The target is protein adenylyltransferase: MPFGIDASKNKLEDFCRRWKIREMSLFGSALRDDFTPESDIDILVSFFEDARWSLFDWVDMIEELKEITGREVDLVEQESLRNPFRRRTILANREIIYAATRS

The starting nanobody, numbered sequentially along its chain: QVQLQESGGGLVQAGGSLRLSCAASGYGLIVYDAGWYRQAPGKEREFVAAIDPDGSTEYADSVKGRFTISRDNAKNTVYLQMNSLKPEDTAVYYCAAIIFVDFSRLYWGQGTQVTVSS

Predicted complex (target, then binder):
Amino acid sequence: MPFGIDASKNKLEDFCRRWKIREMSLFGSALRDDFTPESDIDILVSFFEDARWSLFDWVDMIEELKEITGREVDLVEQESLRNPFRRRTILANREIIYAATRS
Amino acid sequence: QVQLQESGGGLVQAGGSLRLSCAASGYGLIVYDAGWYRQAPGKEREFVAAIDPDGSTEYADSVKGRFTISRDNAKNTVYLQMNSLKPEDTAVYYCAAIIFVDFSRLYWGQGTQVTVSS
Repeated sequence: MPFGIDASKNKLEDFCRRWKIREMSLFGSALRDDFTPESDIDILVSFFEDARWSLFDWVDMIEELKEITGREVDLVEQESLRNPFRRRTILANREIIYAATRS
Repeated sequence: QVQLQESGGGLVQAGGSLRLSCAASGYGLIVYDAGWYRQAPGKEREFVAAIDPDGSTEYADSVKGRFTISRDNAKNTVYLQMNSLKPEDTAVYYCAAIIFVDFSRLYWGQGTQVTVSS
């Protein structure tokens, strides 16, 4: 874990199960050497196909992630990455922090 | 830079009405759900209303029948019509929306004060 929070591992796993997350990754400034306390944590998620989330579910996810990580969070859905150059860069430079074992 | 900007807040007497607007600036599009939250002094931020891309709406129980959320996709704007206002509605109202630029992410406005006097 880039931010070294061992006690948060169980909270993160529970979060991902409850929100039907297939994969969660860190990307962007969270993985750079110049990461600062003011930097948002960029989190990339993909969901299982049966997930349907409203605006307030999205807000609840972000607020929970702020509590777990202790930082401001930018949450990005992997399926919304439409620019192929940005998609390739993000996927090539991400750190997977959760992947579901569900097949 | 894409930002959400609220307008329409102010001071109003109980029983009155206000209409809040929230517009995305720049080239970002409100492509998914959008909505309103509010926060009174000393309280947690609470959900008020949301609207999805198809026009389906959801409201907090405390505002049902009094508040109406709507969107105008051509103007990239979300509205909150607030009727029959009560002193308990006094809060800072925040617009929230999922906006597409390169990828979709959640944006918040800076908030607009609504004060309802008795």

Every structure and every effect on binding described here is predicted by computation, not measured.

## Trial 1: position 96

A96I leaves predicted affinity about the same, so the starting nanobody remains our working design. Ala96, at the base of CDR3, rests against the target's helical Leu55, and isoleucine does likewise. The extra bulk seems to fit without adding anything.

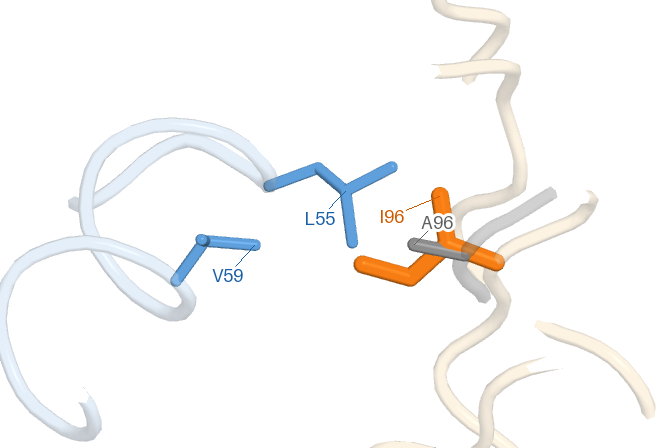
A96I beside Leu55 and Val59, with the old side chain gray, the new one orange and target residues blue. These views use one predicted model apiece and draw its polar contacts as dashes; a bond that most other predictions lack is treated as absent in the text.

## Trial 2: position 106

L106Y is predicted to impair binding severely. Leu106 in CDR3 lies against Val59 and Ile62, a hydrophobic patch on the target's helix. With tyrosine, no reliable complex emerges; perhaps its rigid ring and hydroxyl suit that patch poorly.

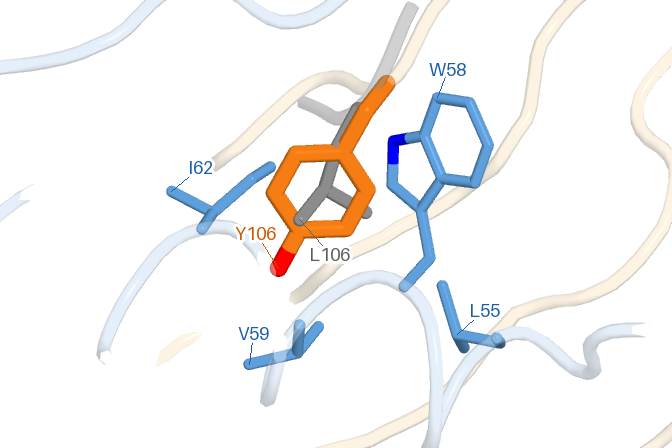
L106Y near the target's Trp58, Val59 and Ile62.

## Trial 3: position 103

With F103P, the modelled interaction gets much weaker. Phe103 in CDR3 covers the target's Val76, Ser80 and Leu81, while the proline variant has no dependable placement. Proline restricts the backbone and cannot donate a hydrogen bond, either of which could matter here.

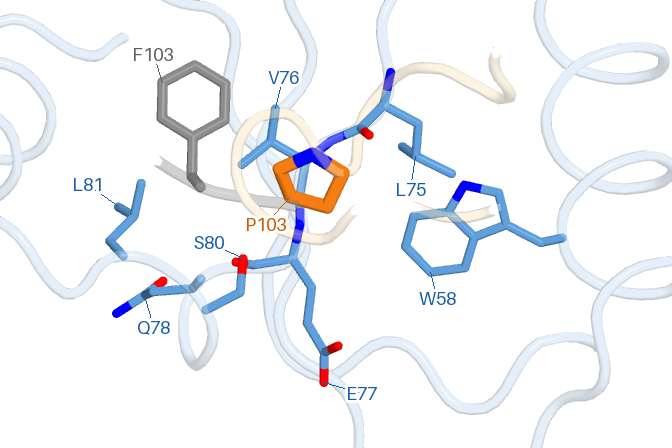
F103P overlaid on the earlier pose, near the target's Val76, Ser80 and Leu81.

## Trial 4: positions 35, 96 and 105

G35E/A96F/R105F scores far below the working design. The binder's Gly35 and Ala96 lie by the target's Leu55, and Arg105 forms a salt bridge with its Asp74. The new pose is uncertain. Crowding near Leu55 or losing that charge pair could be responsible, but we cannot separate them.

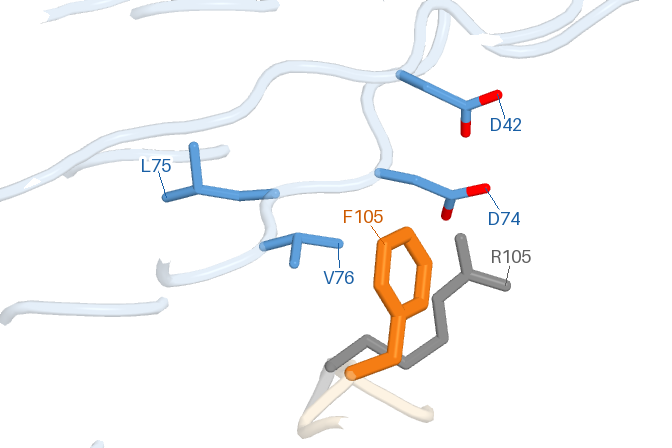
R105F overlaid on the earlier pose, near the target's Asp74 and Val76.

## Trial 5: positions 31, 53 and 104

V31I/P53A/S104A makes little predicted difference and is set aside. Binder positions 31 in CDR1 and 53 in CDR2 have no lasting target contact before or after. Position 104 hydrogen-bonds to the target's Ser80 through its backbone, which alanine can do just as serine does.

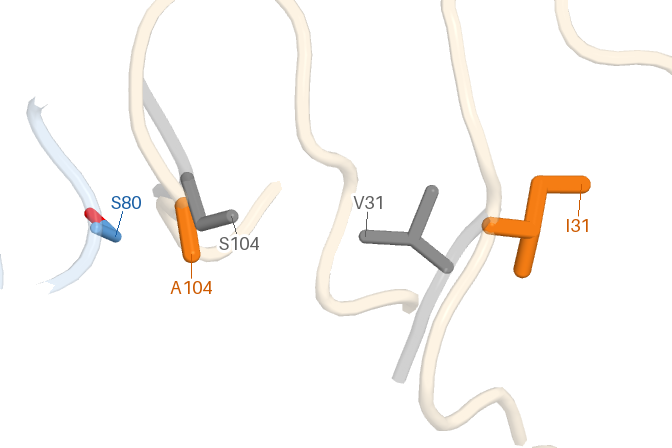
S104A and V31I, with the target's Ser80.

## Trial 6: position 58

After E58Y, predicted affinity is essentially unchanged. Neither glutamate nor tyrosine at this CDR2 position engages the target consistently, which probably explains why such different chemistry matters so little.

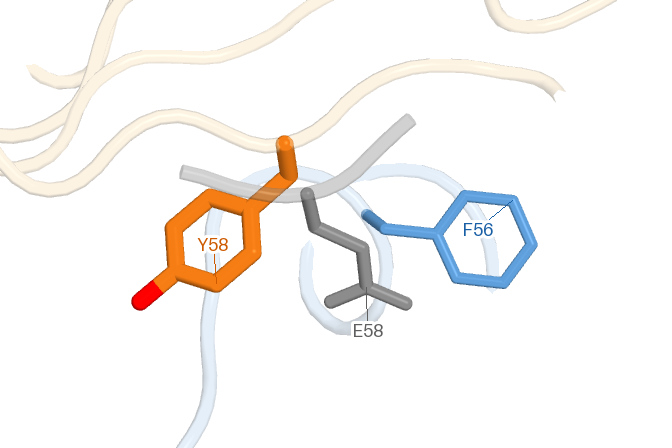
E58Y, with the target's Phe56.

## Trial 7: positions 34, 98 and 105

Predicted affinity decreases sharply with A34T/I98G/R105N. The binder's Ala34 only grazes the target's Leu55, but Ile98 nestles against Leu55 and Trp58, and Arg105 pairs with Asp74. The variant cannot be positioned reliably. It gives up both a hydrophobic side chain and a positive charge, so the cost may be shared.

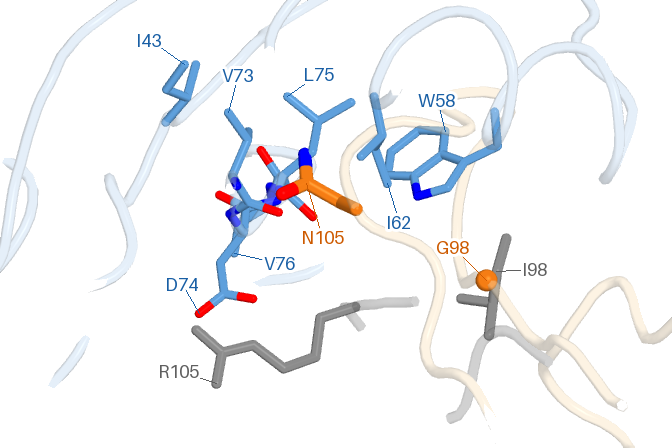
R105N and I98G overlaid on the earlier pose, near the target's Trp58 and Asp74.

## Trial 8: positions 96, 101 and 104

A96V/V101D/S104T is predicted to improve binding and becomes the working design. All three substitutions sit in CDR3. Val96 keeps alanine's contact with the target's Leu55, and Asp101, like the valine before it, finds no regular partner. Thr104 retains the backbone hydrogen bond to the target's Ser80 and adds one through its hydroxyl, while the binder's Phe103 now reaches Ile90. That hydroxyl bond is a tempting explanation, but no substitution is isolated here.

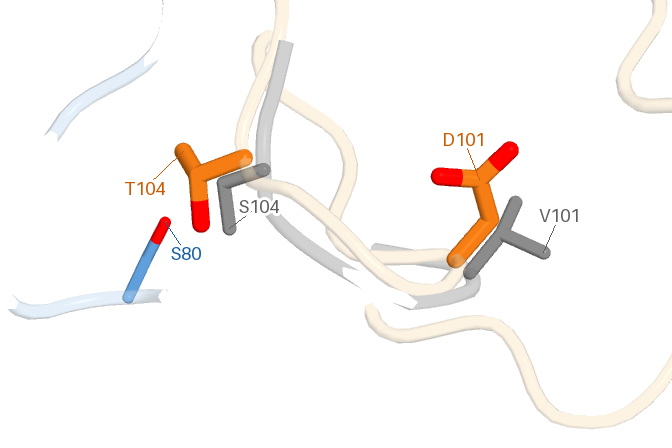
S104T and V101D, with the target's Ser80.

## Trial 9: positions 96, 103 and 106

V96A/F103Q/L106I makes the modelled interaction far weaker. In the working design, Val96 meets the target's Leu55, Phe103 spans Val76, Leu81, Arg86 and Ile90, and Leu106 meets Val59 and Ile62. The variant yields no trustworthy pose. Since the starting design accommodates Ala96, suspicion falls on polar glutamine or differently branched isoleucine.

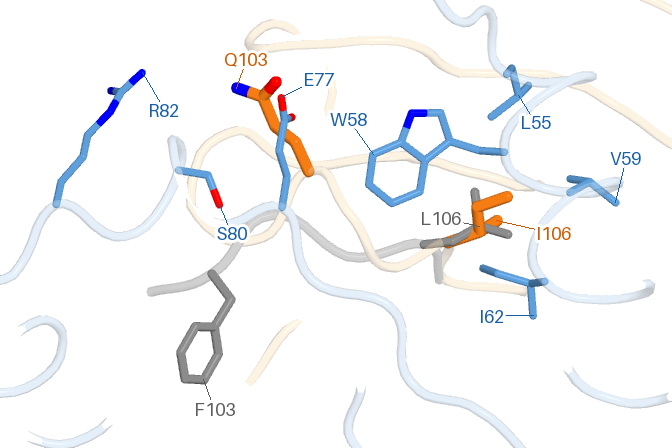
F103Q and L106I overlaid on the earlier pose, near the target's Val59, Ile62 and Ser80.

## Trial 10: position 103

With F103G, predicted affinity increases, and we carry the substitution forward. The ring's contacts with the target's Val76, Leu81, Arg86 and Ile90 disappear, and Gly103 instead makes a backbone-to-backbone hydrogen bond with Ser80. Next door, the binder's Asp102 loses some packing against Arg86 but gains hydrogen bonds to the backbone of the target's loop residues Arg82 and Asn83. The binder's Asp33 also regains a starting hydrogen bond to the Leu55 backbone.

Glycine's small size and flexibility plausibly let CDR3 settle closer. That would also fit the proline result: what helps may be backbone freedom, more than simply removing the ring.

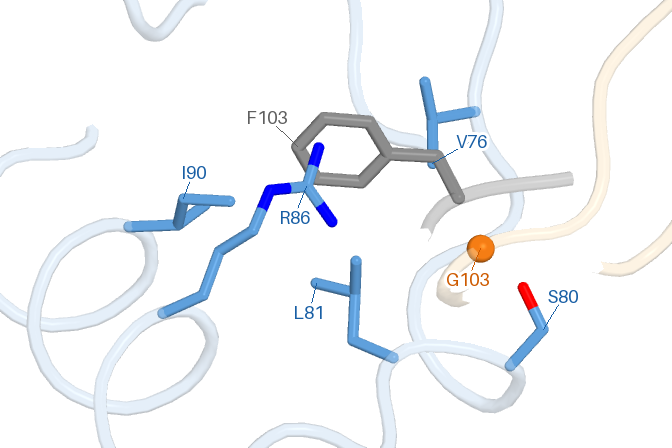
F103G among the target's Val76, Ser80, Leu81, Arg86 and Ile90.

## Trial 11: positions 33, 100 and 106

D33L/F100N/L106F scores below the working design. In CDR1, Leu33 touches the target's Ser54 and Leu55 but cannot make aspartate's hydrogen bond to the Leu55 backbone. Asn100 loses phenylalanine's contacts with Ser80 and Arg82. Phe106 keeps Val59 and Ile62 but misses Trp58, which leucine now reaches. Any of these losses could contribute.

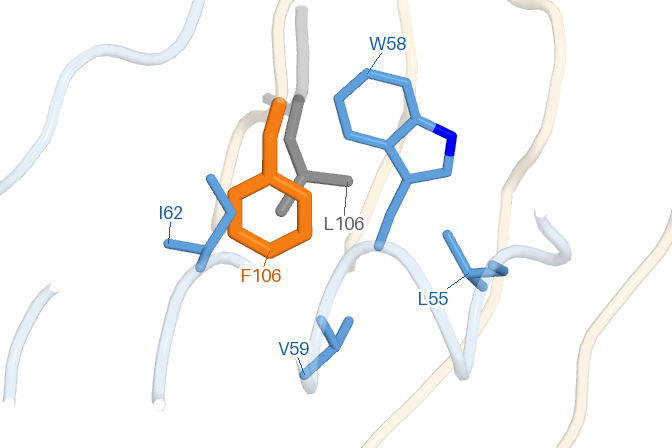
L106F near the target's Trp58, Val59 and Ile62.

## Trial 12: position 106

On its own, L106F is predicted to impair binding greatly. Leucine's fit against the target's Trp58, Val59 and Ile62 gives way to an unresolved pose. As tyrosine behaves similarly, ring shape looks a likelier problem than the hydroxyl. The contacts do not explain why phenylalanine fares less badly in the preceding combination.

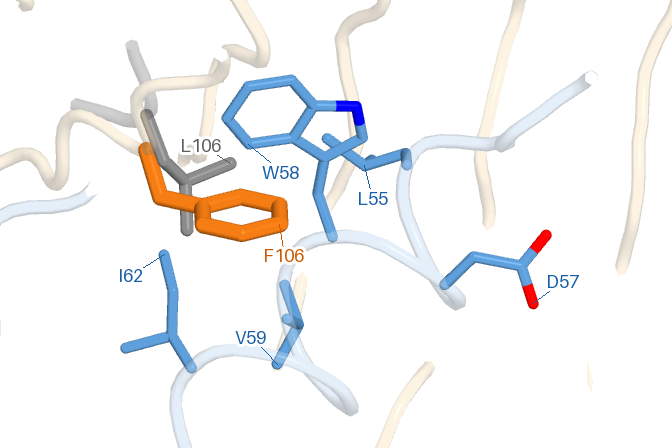
L106F overlaid on the earlier pose, near the target's Trp58, Val59 and Ile62.

## Trial 13: positions 34, 103 and 104

The modelled interaction weakens markedly with A34S/G103F/T104S. Position 34 brushes the target's Leu55 either way. Phe103 recovers contacts with Val76, Leu81 and Arg86 but gives up glycine's bond to Ser80. Where Thr104 lies against Trp58 and hydrogen-bonds to Ser80 and the backbone of strand residue Glu77, serine makes only glancing contact. The binder's Asp102 also loses hydrogen bonds to Arg82, Asn83 and Arg86. Together, these losses suggest that this stretch of CDR3 works as a unit.

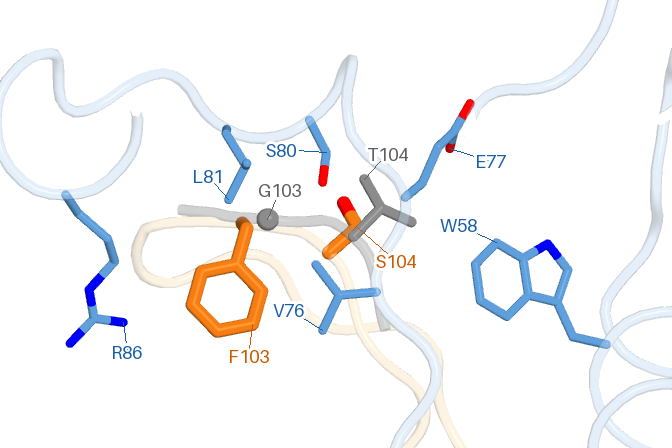
T104S and G103F near the target's Trp58, Glu77, Ser80 and Arg86.

## Trial 14: position 100

F100L scores above the working design and takes its place. Leucine in CDR3 meets the same target residues as phenylalanine, Ser80 and Arg82. A smaller hydrophobic side chain may fit more comfortably, though the contacts themselves do not account for the gain.

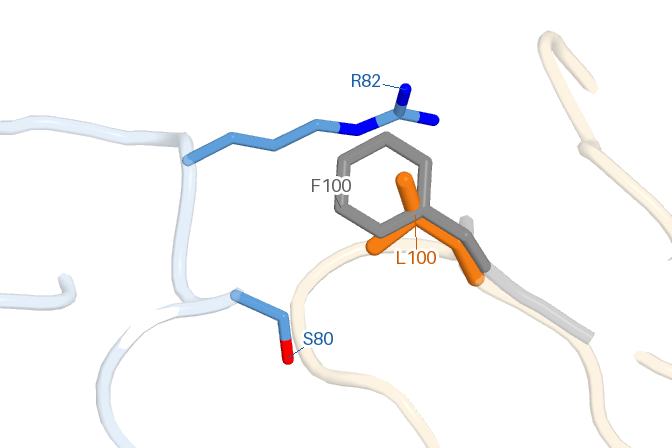
F100L beside the target's Ser80 and Arg82.

## Trial 15: position 32

Predicted binding holds roughly level with Y32K, so we keep tyrosine. Neither residue at this CDR1 position stays in touch with the target, and the added charge apparently finds no partner.

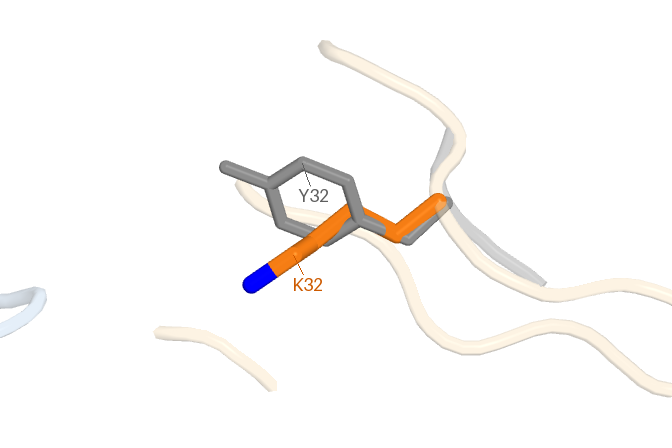
Y32K, with no target residue close enough to be drawn.

## Trial 16: position 97

A97I brings a large decrease in predicted affinity. Ala97 in CDR3 only skims the target's Leu55, and isoleucine loses even that. The framework's Phe47 picks up the target's Phe56, but the binder's Gly28 and Asp33 lose hydrogen bonds to Arg82 and Leu55, respectively, and Leu100 leaves Ser80. Such scattered changes suggest that the added bulk displaces the binder's loops.

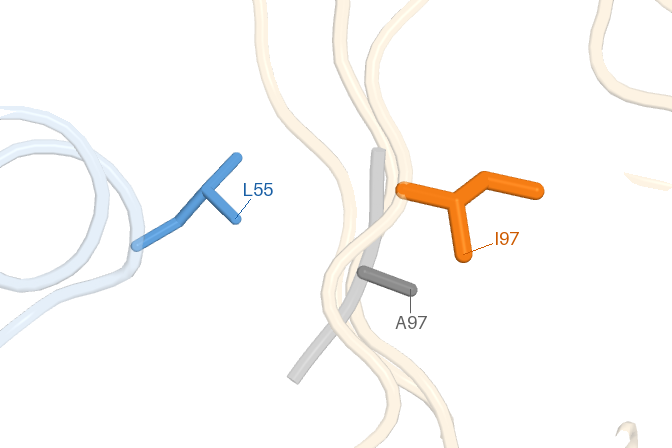
A97I, with the target's Leu55.

## Trial 17: position 96

V96A scores about level with the working design, which keeps valine. Both side chains touch the target's Leu55, although with alanine the binder's Leu106 loses contact with Trp58. Valine therefore seems unlikely to have driven the gain in trial 8.

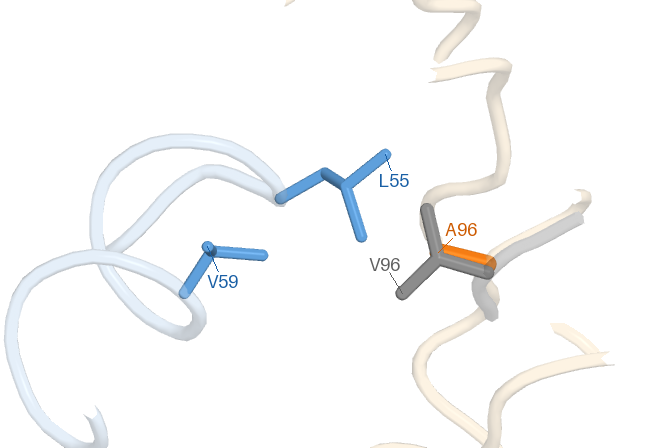
V96A near the target's Leu55 and Val59.

## What this target wants

The best design comes from trial 14 and carries A96V/F100L/V101D/F103G/S104T. Its predicted binding is far stronger than the starting nanobody's, and its interface is modelled with confidence.

Its sequence: QVQLQESGGGLVQAGGSLRLSCAASGYGLIVYDAGWYRQAPGKEREFVAAIDPDGSTEYADSVKGRFTISRDNAKNTVYLQMNSLKPEDTAVYYCVAIILDDGTRLYWGQGTQVTVSS

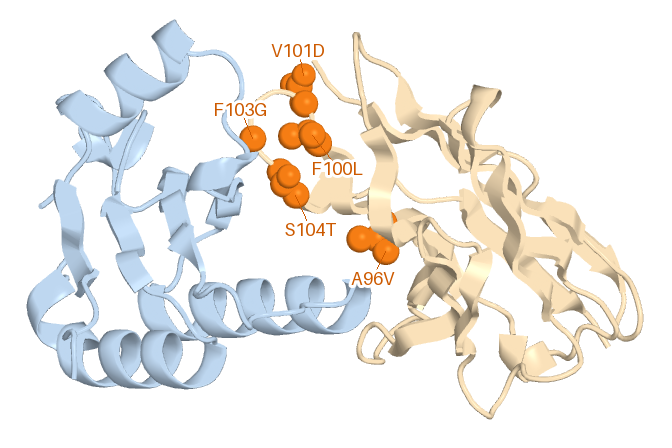
The final complex, with the target pale blue, the binder pale orange and side chains that differ from the start as orange spheres.

Against the target's helical patch of Leu55, Trp58, Val59 and Ile62, the predictions favor aliphatic side chains: leucine at binder position 106, isoleucine at 98, and alanine, valine or isoleucine at 96. The framework's Tyr37 and Trp108 also cover Val59.

Around the target's Glu77 to Arg86, they favor a close-fitting CDR3 that makes hydrogen bonds. Leu100 lies against Ser80 and Arg82, while Gly103 and Thr104 bond to Ser80. Asp102 engages the backbone of Arg82 and Asn83 and forms a salt bridge with Arg86.

The favored design also keeps Asp33 bonded to the target's Leu55 backbone, and Arg105 and Arg45 paired with its Asp74 and Glu63, though none is tested alone. Binder positions 31, 32, 53 and 58 appear tolerant. The predictions argue against aromatic rings at 106, proline at 103 and added bulk at 97.